Biochemist: The target is a bacterial alkyl hydroperoxide reductase subunit C/thiol specific antioxidant domain-containing protein.

Target sequence: MGGPLAALRGYRGNMHRLPVMGPAPEWDVSQWLGPEPPARTLGGLRGKVVVIEAFQMLCPGCVSHGIPLAKRVHASVGDEVVVIGLHSVFEHHEAMTPVSLAAFLHEYRVTFPVAVDRPEGTGMPATMRTYGLQGTPSLLVIDKSGMLRANAFGAVDEVALGVQLGLLLAEPDPRGQEPESRSSD

Starting minibinder: MKFIRVEDLDEALEKAERFRREHGAEEVFIYDYGDTLVAAVKAPDGSLFVFFFSDGRNFKARLRRR

Modelled complex:
């Protein structure tokens, strides 16, 4: 870091990379709203960094913190980061239907894709249960290799998230283009 | 947020500093991991710009630090 950059005004920090927490489970969703995502499965998103905002439209923390943060991430140029909203309804089921969700997404100008977490009766929906989410808002970060890197319940610091996403974008493409073995060969 | 891939270390820092001045930000936050650098600039209007560079020749993701 020598030369002309040594006079750079700023703060130099040290932040540990996000841990690798194992393969991210595939989503189990019943419907999609908003624009079409680049792929509807995690398997189809290899090579991209995926940010999932798990929310409920009646959740105050989701409205005041989680969704606005997800919108700022989605506004990125270059689209190597894919933002998916996950509507994981575990309470007030009759008030938070797909019909009311569609209206909510329109009124709050949510322009990233949103999946409805598959309901399982009046309890915890399928994807929320599989990921062990504690509630909403929850932010999930999945790297280019499909590994879960973050599962954060509650408020998330935007600068810290931005730096971590930059680090993940800097990681090599997993070479998900490795040829699949061909049984005939 | 805006993520800007840059081609080398000096470019990353020069662009981040220029962006800081042009947007009136007070600071650039720099995170240097040797073969990877991330520079973040938070503008007063709340916009976050993230410049990143990686020397892919020696990059061993997930084998160096967690």
């Amino acid at each position: 870091m020598g030369g002309p950059l040594a006079a750079l005004r700023g703060y130099r920090g040290n932040m540990h990379r996000l841990p690798v927490m194992g393969p991210a489970p595939e989503w189990d969703v019943s419907q999609w709203l908003g624009p079409e995502p680049p792929a509807r499965t995690l398997g189809g998103l290899r090579g991209k960094v995926v940010v999932i905002e798990a929310f409920q439209m009646l959740c105050p923390g989701c409205v005041s913190h989680g969704i606005p943060l997800a919108k700022r991430v989605h506004a990125s140029v270059g689209d190597e980061v894919v933002v998916i909203g996950l509507h994981s309804v575990f309470e007030h089921h009759e008030a938070m239907t797909p019909v009311s969700l569609a209206a909510f997404l329109h009124e709050y100008r949510v322009t990233f894709p949103v999946a409805v977490d598959r309901p399982e009766g009046t309890g915890m929906p399928a994807t929320m249960r599989t990921y062990g989410l504690q509630g909403t808002p929850s932010l999930l970060v999945i790297d280019k290799s499909g590994m879960l890197r973050a599962n954060a319940f509650g408020a998330v610091d935007e600068v810290a998230l931005g730096v971590q996403l930059g680090l993940l974008l800097a990681e090599p493409d997993p070479r998900g283009q490795e040829p699949e073995s061909r049984s005939s060969d | 947020m805006k993520f800007i891939r840059v081609e080398d270390l000096d470019e990353a820092l020069e662009k981040a500093e220029r962006f800081r001045r042009e947007h009136g930000a007070e600071e650039v936050f720099i995170y240097d991991y040797g073969d990877t650098l991330v520079a973040a600039v938070k503008a007063p209007d709340g916009s976050l710009f993230v410049f990143f560079f990686s020397d892919g020749r020696n990059f061993k993701a997930r084998l160096r630090r967690r």

Structural biologist: None of these binders has been made or tested, so every structure and binding effect is a prediction.

Biochemist: The first step changes binder Met1 to Tyr and Leu48 to Tyr. Briefly, what is the expected effect?

Structural biologist: Met1 lies against target Val73, Glu158, Leu161 and Gly162, with backbone hydrogen bonds to Arg72 and Ser76. Binder Leu48 touches target Glu158 and Val159. Binding is expected to fall sharply, and the variant has no reliable placement. The rings may be too bulky, but neither can be blamed individually.

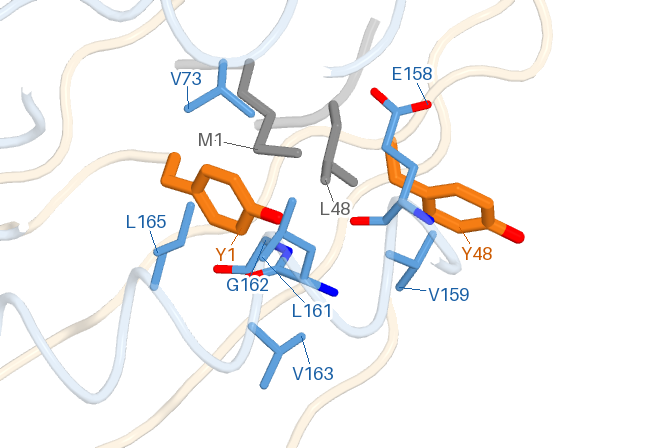
Met1 to Tyr and Leu48 to Tyr overlaid on the earlier pose, with old side chains gray, new ones orange, and target residues including Val73, Glu158 and Val159 blue. Only one of the repeated predictions is pictured each time, with dashes for its possible hydrogen bonds; a bond that most other predictions lack is treated as absent in the text.

Biochemist: Does changing that same Leu48 to Ala, on its own, lose affinity?

Structural biologist: Yes, the predicted loss is large. Alanine only grazes target Glu158, and binder Met1 loses its backbone bonds to the target. Leucine's reach probably helps seat this part of the binder.

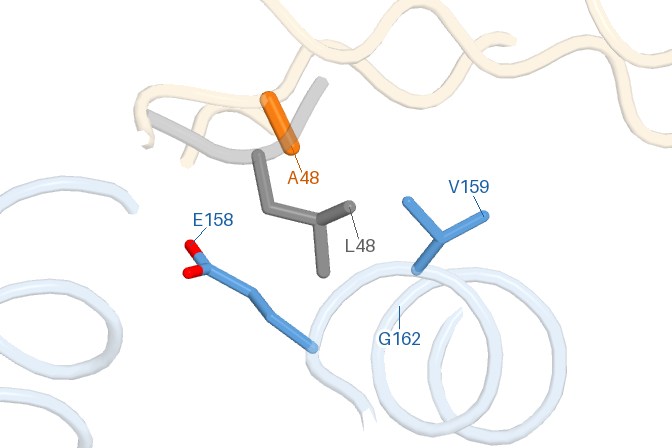
Leu48 to Ala beside target Glu158, Val159 and Gly162.

Biochemist: How does a binder with Asp32 to Lys and Phe59 to Asn compare with the running best?

Structural biologist: Asp32 has no consistent target partner, while Phe59 rests on target Pro172. The variant probably underperforms badly. Its placement is uncertain, and either the charge reversal or the lost ring could be responsible.

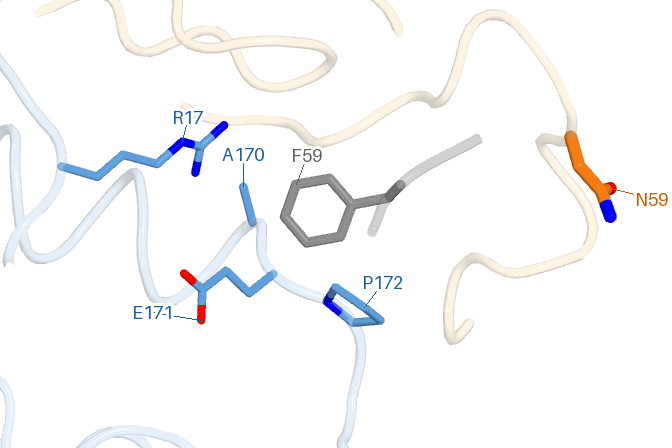
Phe59 to Asn overlaid on the earlier pose, near target Ala170 and Pro172.

Biochemist: If the binder carried Leu37 to Val and Phe52 to Asn, would binding get stronger?

Structural biologist: Leu37 makes no lasting target contact, but Phe52 covers target Gly166, Leu169 and Ala170. Predicted binding weakens greatly instead, with no dependable pose. I suspect asparagine covers that nonpolar helix surface poorly, though this step doesn't isolate it.

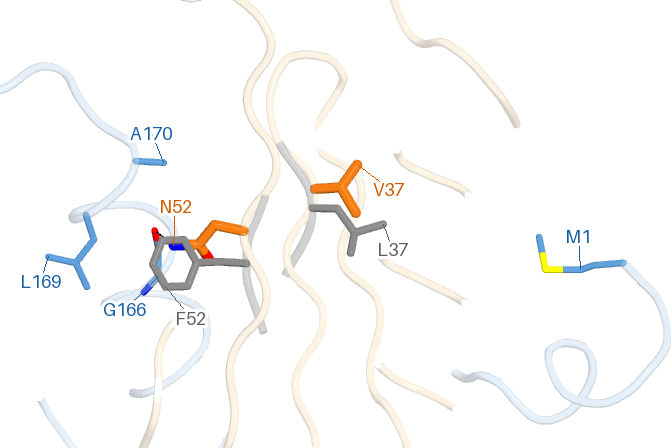
Phe52 to Asn and Leu37 to Val, with target Gly166, Leu169 and Ala170.

Biochemist: True or false: binder Tyr33 to Leu changes binding very little.

Structural biologist: Tyr33 contacts target Met15 and Leu167 and hydrogen-bonds to the Met15 backbone. False, since computed binding deteriorates severely. No clear pose emerges. Leucine is hydrophobic but lacks the ring and hydroxyl, either of which may matter.

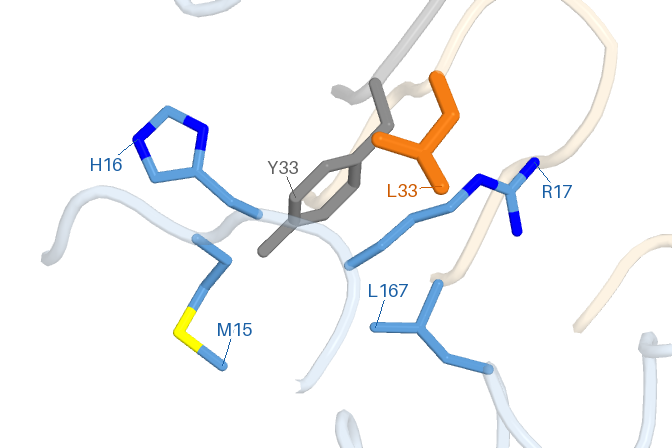
Tyr33 to Leu near target Met15, Arg17 and Leu167.

Biochemist: I only have budget for improvements. Does a binder with Phe3 to His and Arg62 to Tyr qualify?

Structural biologist: Phe3 nestles among target Ser76, Val81, Gly162, Leu165, Gly166 and Leu169, while binder Arg62 just brushes target Val20. It doesn't qualify: predicted binding drops steeply, leaving the pose unresolved. Histidine may be too polar for that pocket, but either mutation could contribute.

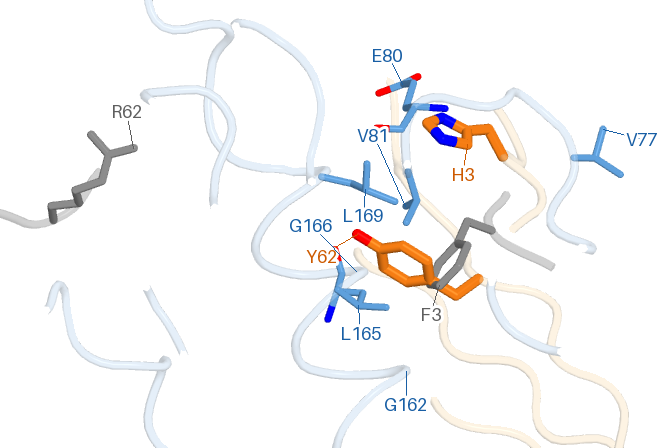
Phe3 to His and Arg62 to Tyr overlaid on the earlier pose, with target Val81, Leu165 and Leu169.

Biochemist: What effect should I expect from binder Met1 to Asp?

Structural biologist: Met1 spans the target helices bearing Val73 and Glu158. Expect much weaker binding. There is no trustworthy pose, but aspartate would remove nonpolar contact and might repel target Glu158.

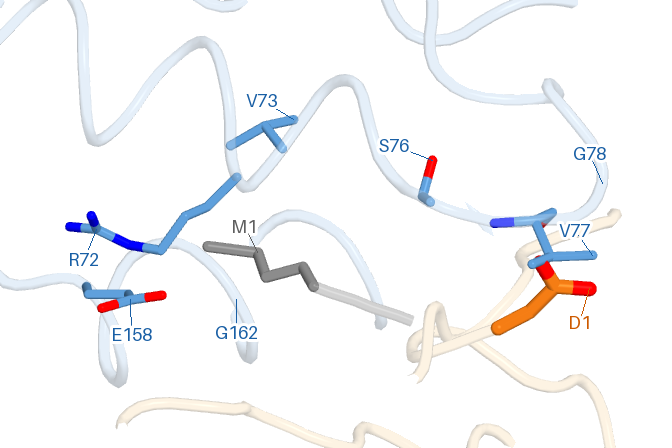
Met1 to Asp overlaid on the earlier pose, near target Arg72, Val73 and Glu158.

Biochemist: Does the binder lose affinity with Phe3 to Arg and Leu48 to Glu?

Structural biologist: Phe3 occupies the pocket by target Leu165, and binder Leu48 leans on target Glu158 and Val159. Yes, modelled affinity falls a long way. The placement is unclear, though both mutations put charge where nonpolar side chains sat, and either could be costly.

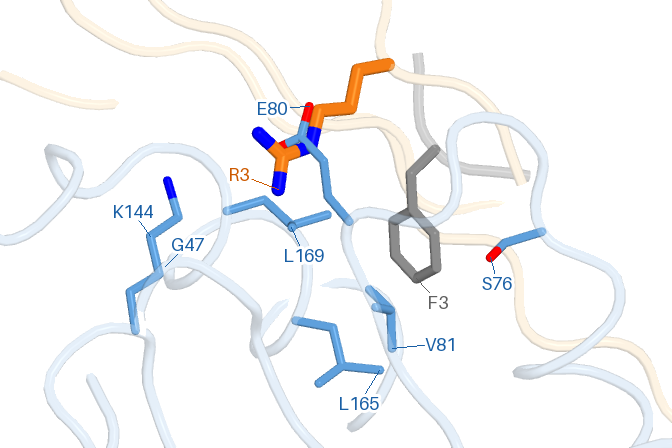
Phe3 to Arg overlaid on the earlier pose, near target Glu80, Val81 and Leu165.

Biochemist: Evaluate binder Met1 to Ser against the running best.

Structural biologist: This again replaces the side chain touching target Val73 and Leu161. It probably underperforms by a wide margin, and it finds no convincing pose. Serine is neutral, so the likely problem shared with aspartate is losing methionine's long nonpolar chain.

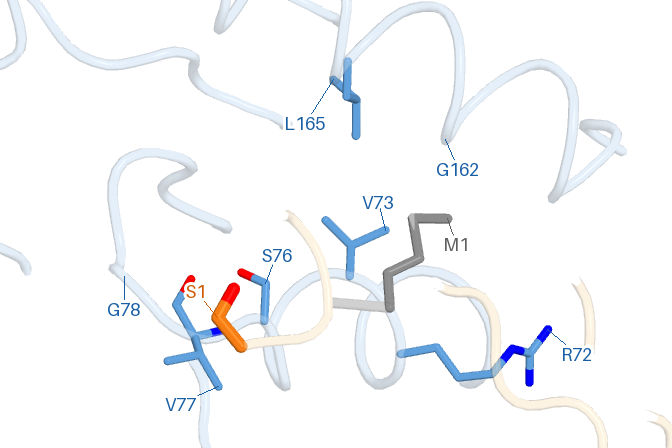
Met1 to Ser overlaid on the earlier pose, near target Val73, Ser76 and Gly162.

Biochemist: Would Asp32 to Leu make the binder hold more tightly?

Structural biologist: Asp32, on the binder's second strand, has no persistent target contact here. No, predicted binding becomes far weaker, with no secure placement. The contacts don't explain why.

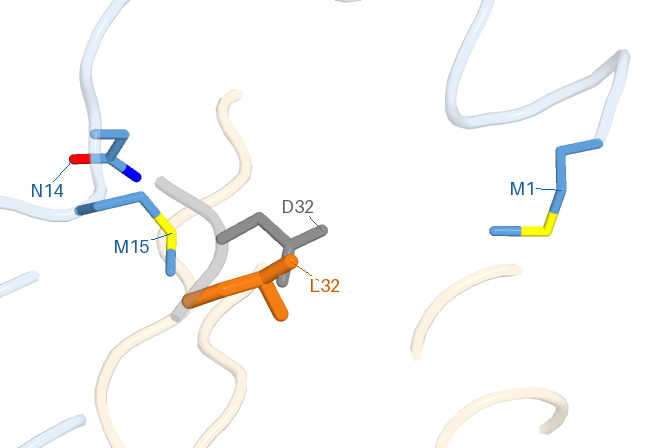
Asp32 to Leu with target Met1, Asn14 and Met15.

Biochemist: True or false: binder Phe29 to Glu makes little difference.

Structural biologist: Phe29, on that same strand, lies against target Tyr11. False: predicted binding improves, and this becomes the running best. Glu29 rests against target Arg12 and forms a salt bridge with it. Binder Glu27 and Asp35 also gain salt bridges, to target Arg12 and Arg17 respectively, although binder Glu17 loses touch with target Leu8. An acidic surface seems to suit this arginine-rich loop.

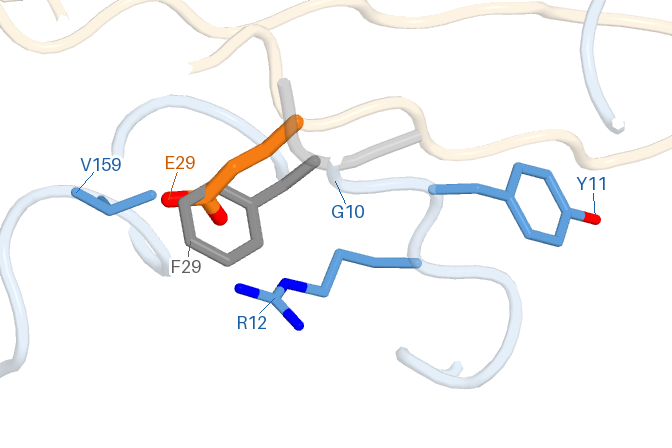
Phe29 to Glu beside target Tyr11 and Arg12.

Biochemist: With Glu29 carried forward, does binder Asp32 to Ala earn a place in my budget?

Structural biologist: Asp32 now touches target Leu5. The mutation doesn't qualify, as computed binding plunges and the pose becomes uncertain. Alanine and leucine both fare badly, which suggests that aspartate's charge or hydrogen bonding matters, perhaps for local shape.

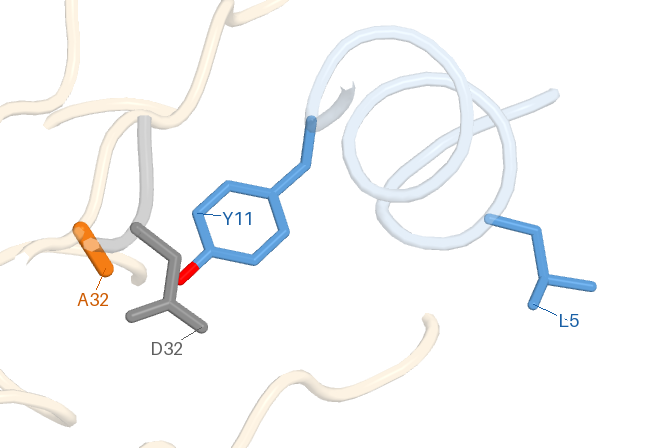
Asp32 to Ala near target Leu5 and Tyr11.

Biochemist: In short, what is expected from binder Phe19 to Tyr?

Structural biologist: Phe19 sits in the binder's first helix without a regular target partner. The mutation is expected to enhance binding, and it joins Glu29 in the running best. Tyr19 has no such partner either, but binder Val28 gains a backbone hydrogen bond with target Arg9, and binder Lys42 meets target Val159. The benefit is presumably indirect.

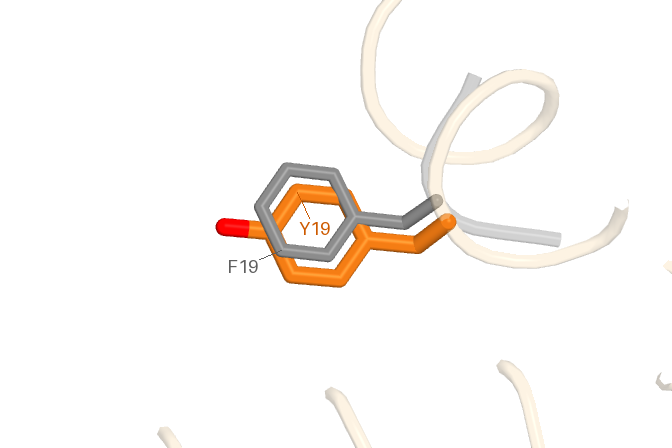
Phe19 to Tyr, with no target residue close enough to draw.

Biochemist: Does binder Phe52 to Gln cost affinity?

Structural biologist: Phe52 lies across target Gly166, Leu169 and Ala170. Yes, a great deal of predicted affinity is lost. Glutamine hydrogen-bonds to the target Gly166 backbone but gives up the ring's packing, and binder Met1's backbone bonding is disturbed. A new hydrogen bond apparently cannot replace broad nonpolar coverage, which also fits the earlier asparagine variant.

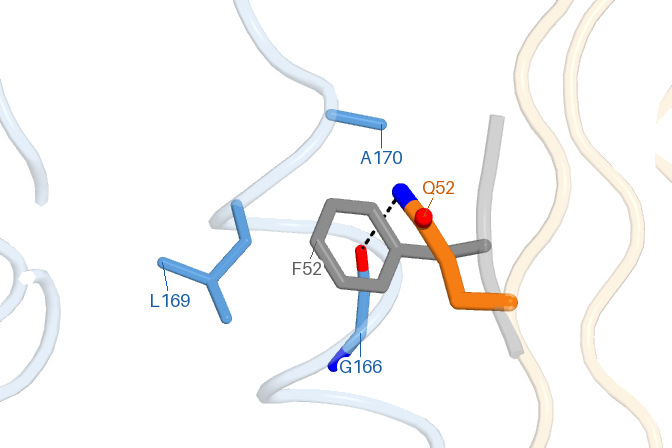
Phe52 to Gln beside target Gly166, Leu169 and Ala170.

Biochemist: How does binder Tyr31 to His measure up against the running best?

Structural biologist: Tyr31 contacts target Arg12, Met15 and Val163. The variant probably underperforms. Histidine keeps the Met15 and Val163 contacts, touches target Gly13 and Asn14, and hydrogen-bonds to the Gly13 and Met15 backbones. However, binder Val28 loses its bond to target Arg9, and binder Glu29 no longer nestles against target Arg12. Local gains may come at the expense of the neighboring fit.

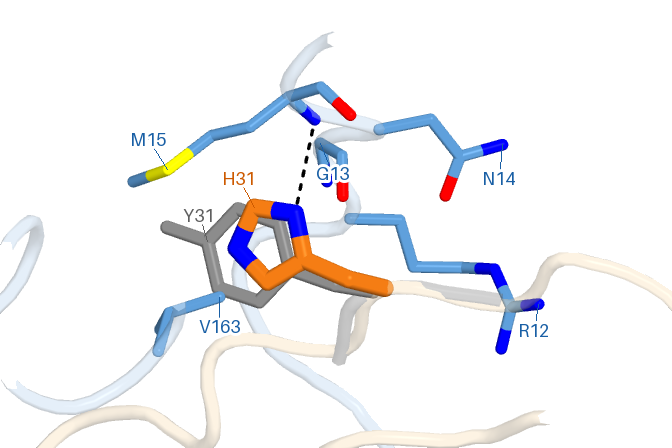
Tyr31 to His among target Gly13, Met15 and Val163.

Biochemist: Would binding strengthen if the binder carried Met1 to Phe and Ala40 to Tyr?

Structural biologist: Met1 sits by target Val73 and Gly162, while binder Ala40 scarcely reaches target Val163. No, it is predicted to weaken drastically, with no well-defined pose. Crowding is plausible, since both side chains get bulkier, but their effects can't be separated.

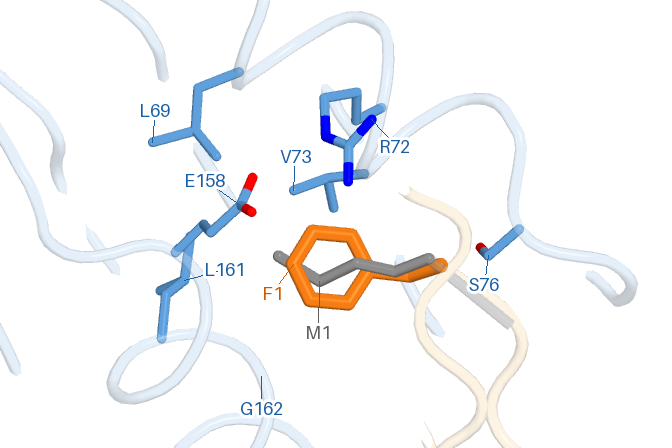
Met1 to Phe near target Val73, Glu158 and Leu161.

Biochemist: True or false: binder Phe3 to Leu with Ser54 to Arg leaves binding about the same.

Structural biologist: Phe3 touches target Ser76, Val81, Gly162, Leu165 and Leu169, and binder Ser54 touches target Ala170. False: modelled binding improves, and both mutations are kept. Leu3 retains those contacts except Val81. Arg54 reaches target Ala170 and Pro172, despite approaching the like charge of target Arg17. Binder Arg5 gains a hydrogen bond to the target Leu169 backbone, and binder Leu63 meets target Leu5. Keeping the pocket nonpolar while extending contact may explain the gain, but neither mutation earns the credit alone.

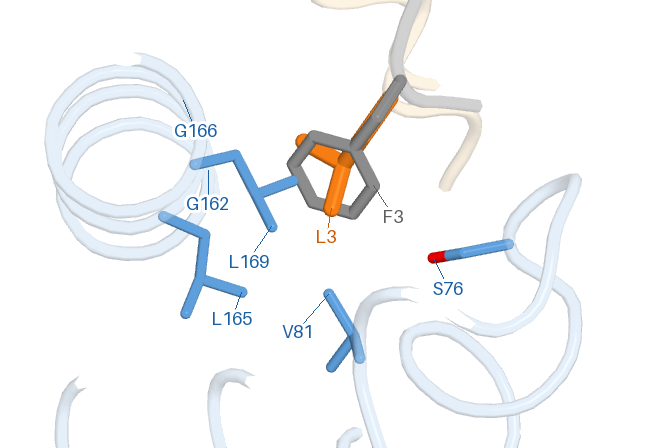
Phe3 to Leu among target Ser76, Val81, Leu165 and Leu169.

Biochemist: Which design is best overall?

Structural biologist: The one combining Phe3 to Leu, Phe19 to Tyr, Phe29 to Glu and Ser54 to Arg. It is predicted to bind far better than the start, with a confidently modelled interface.

Its sequence: MKLIRVEDLDEALEKAERYRREHGAEEVEIYDYGDTLVAAVKAPDGSLFVFFFRDGRNFKARLRRR

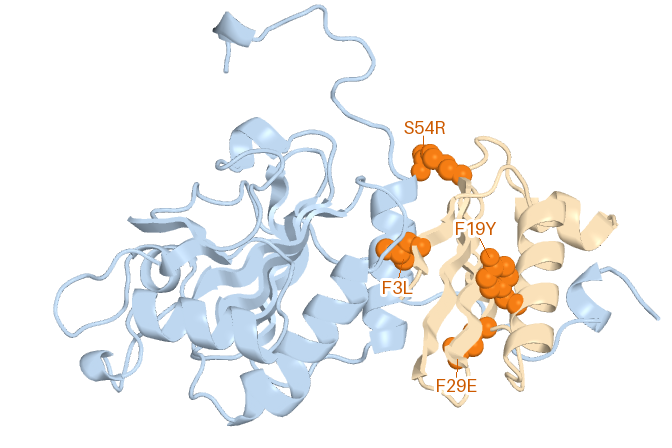
The whole final complex, with the target pale blue, the binder pale orange and side chains that differ from the start as orange spheres.

Biochemist: So what does this target want from a binder?

Structural biologist: Against its helices, the predictions favor nonpolar binder side chains: Met1, Leu48, Phe52, and leucine or phenylalanine at position 3. Along the target loop from Arg9 to Arg17, they favor backbone pairing with the binder's second strand, tyrosines at binder positions 31 and 33, and acidic partners for the arginines, especially binder Glu29. They also favor binder Asp32 and Tyr19, for less obvious reasons, and Arg54 when accompanied by Leu3.

They argue against replacing the nonpolar anchors with much smaller or polar residues, and against trading established packing for a hydrogen bond. Bulky rings at binder positions 1, 40 and 48 also look risky, though that evidence comes only from paired mutations.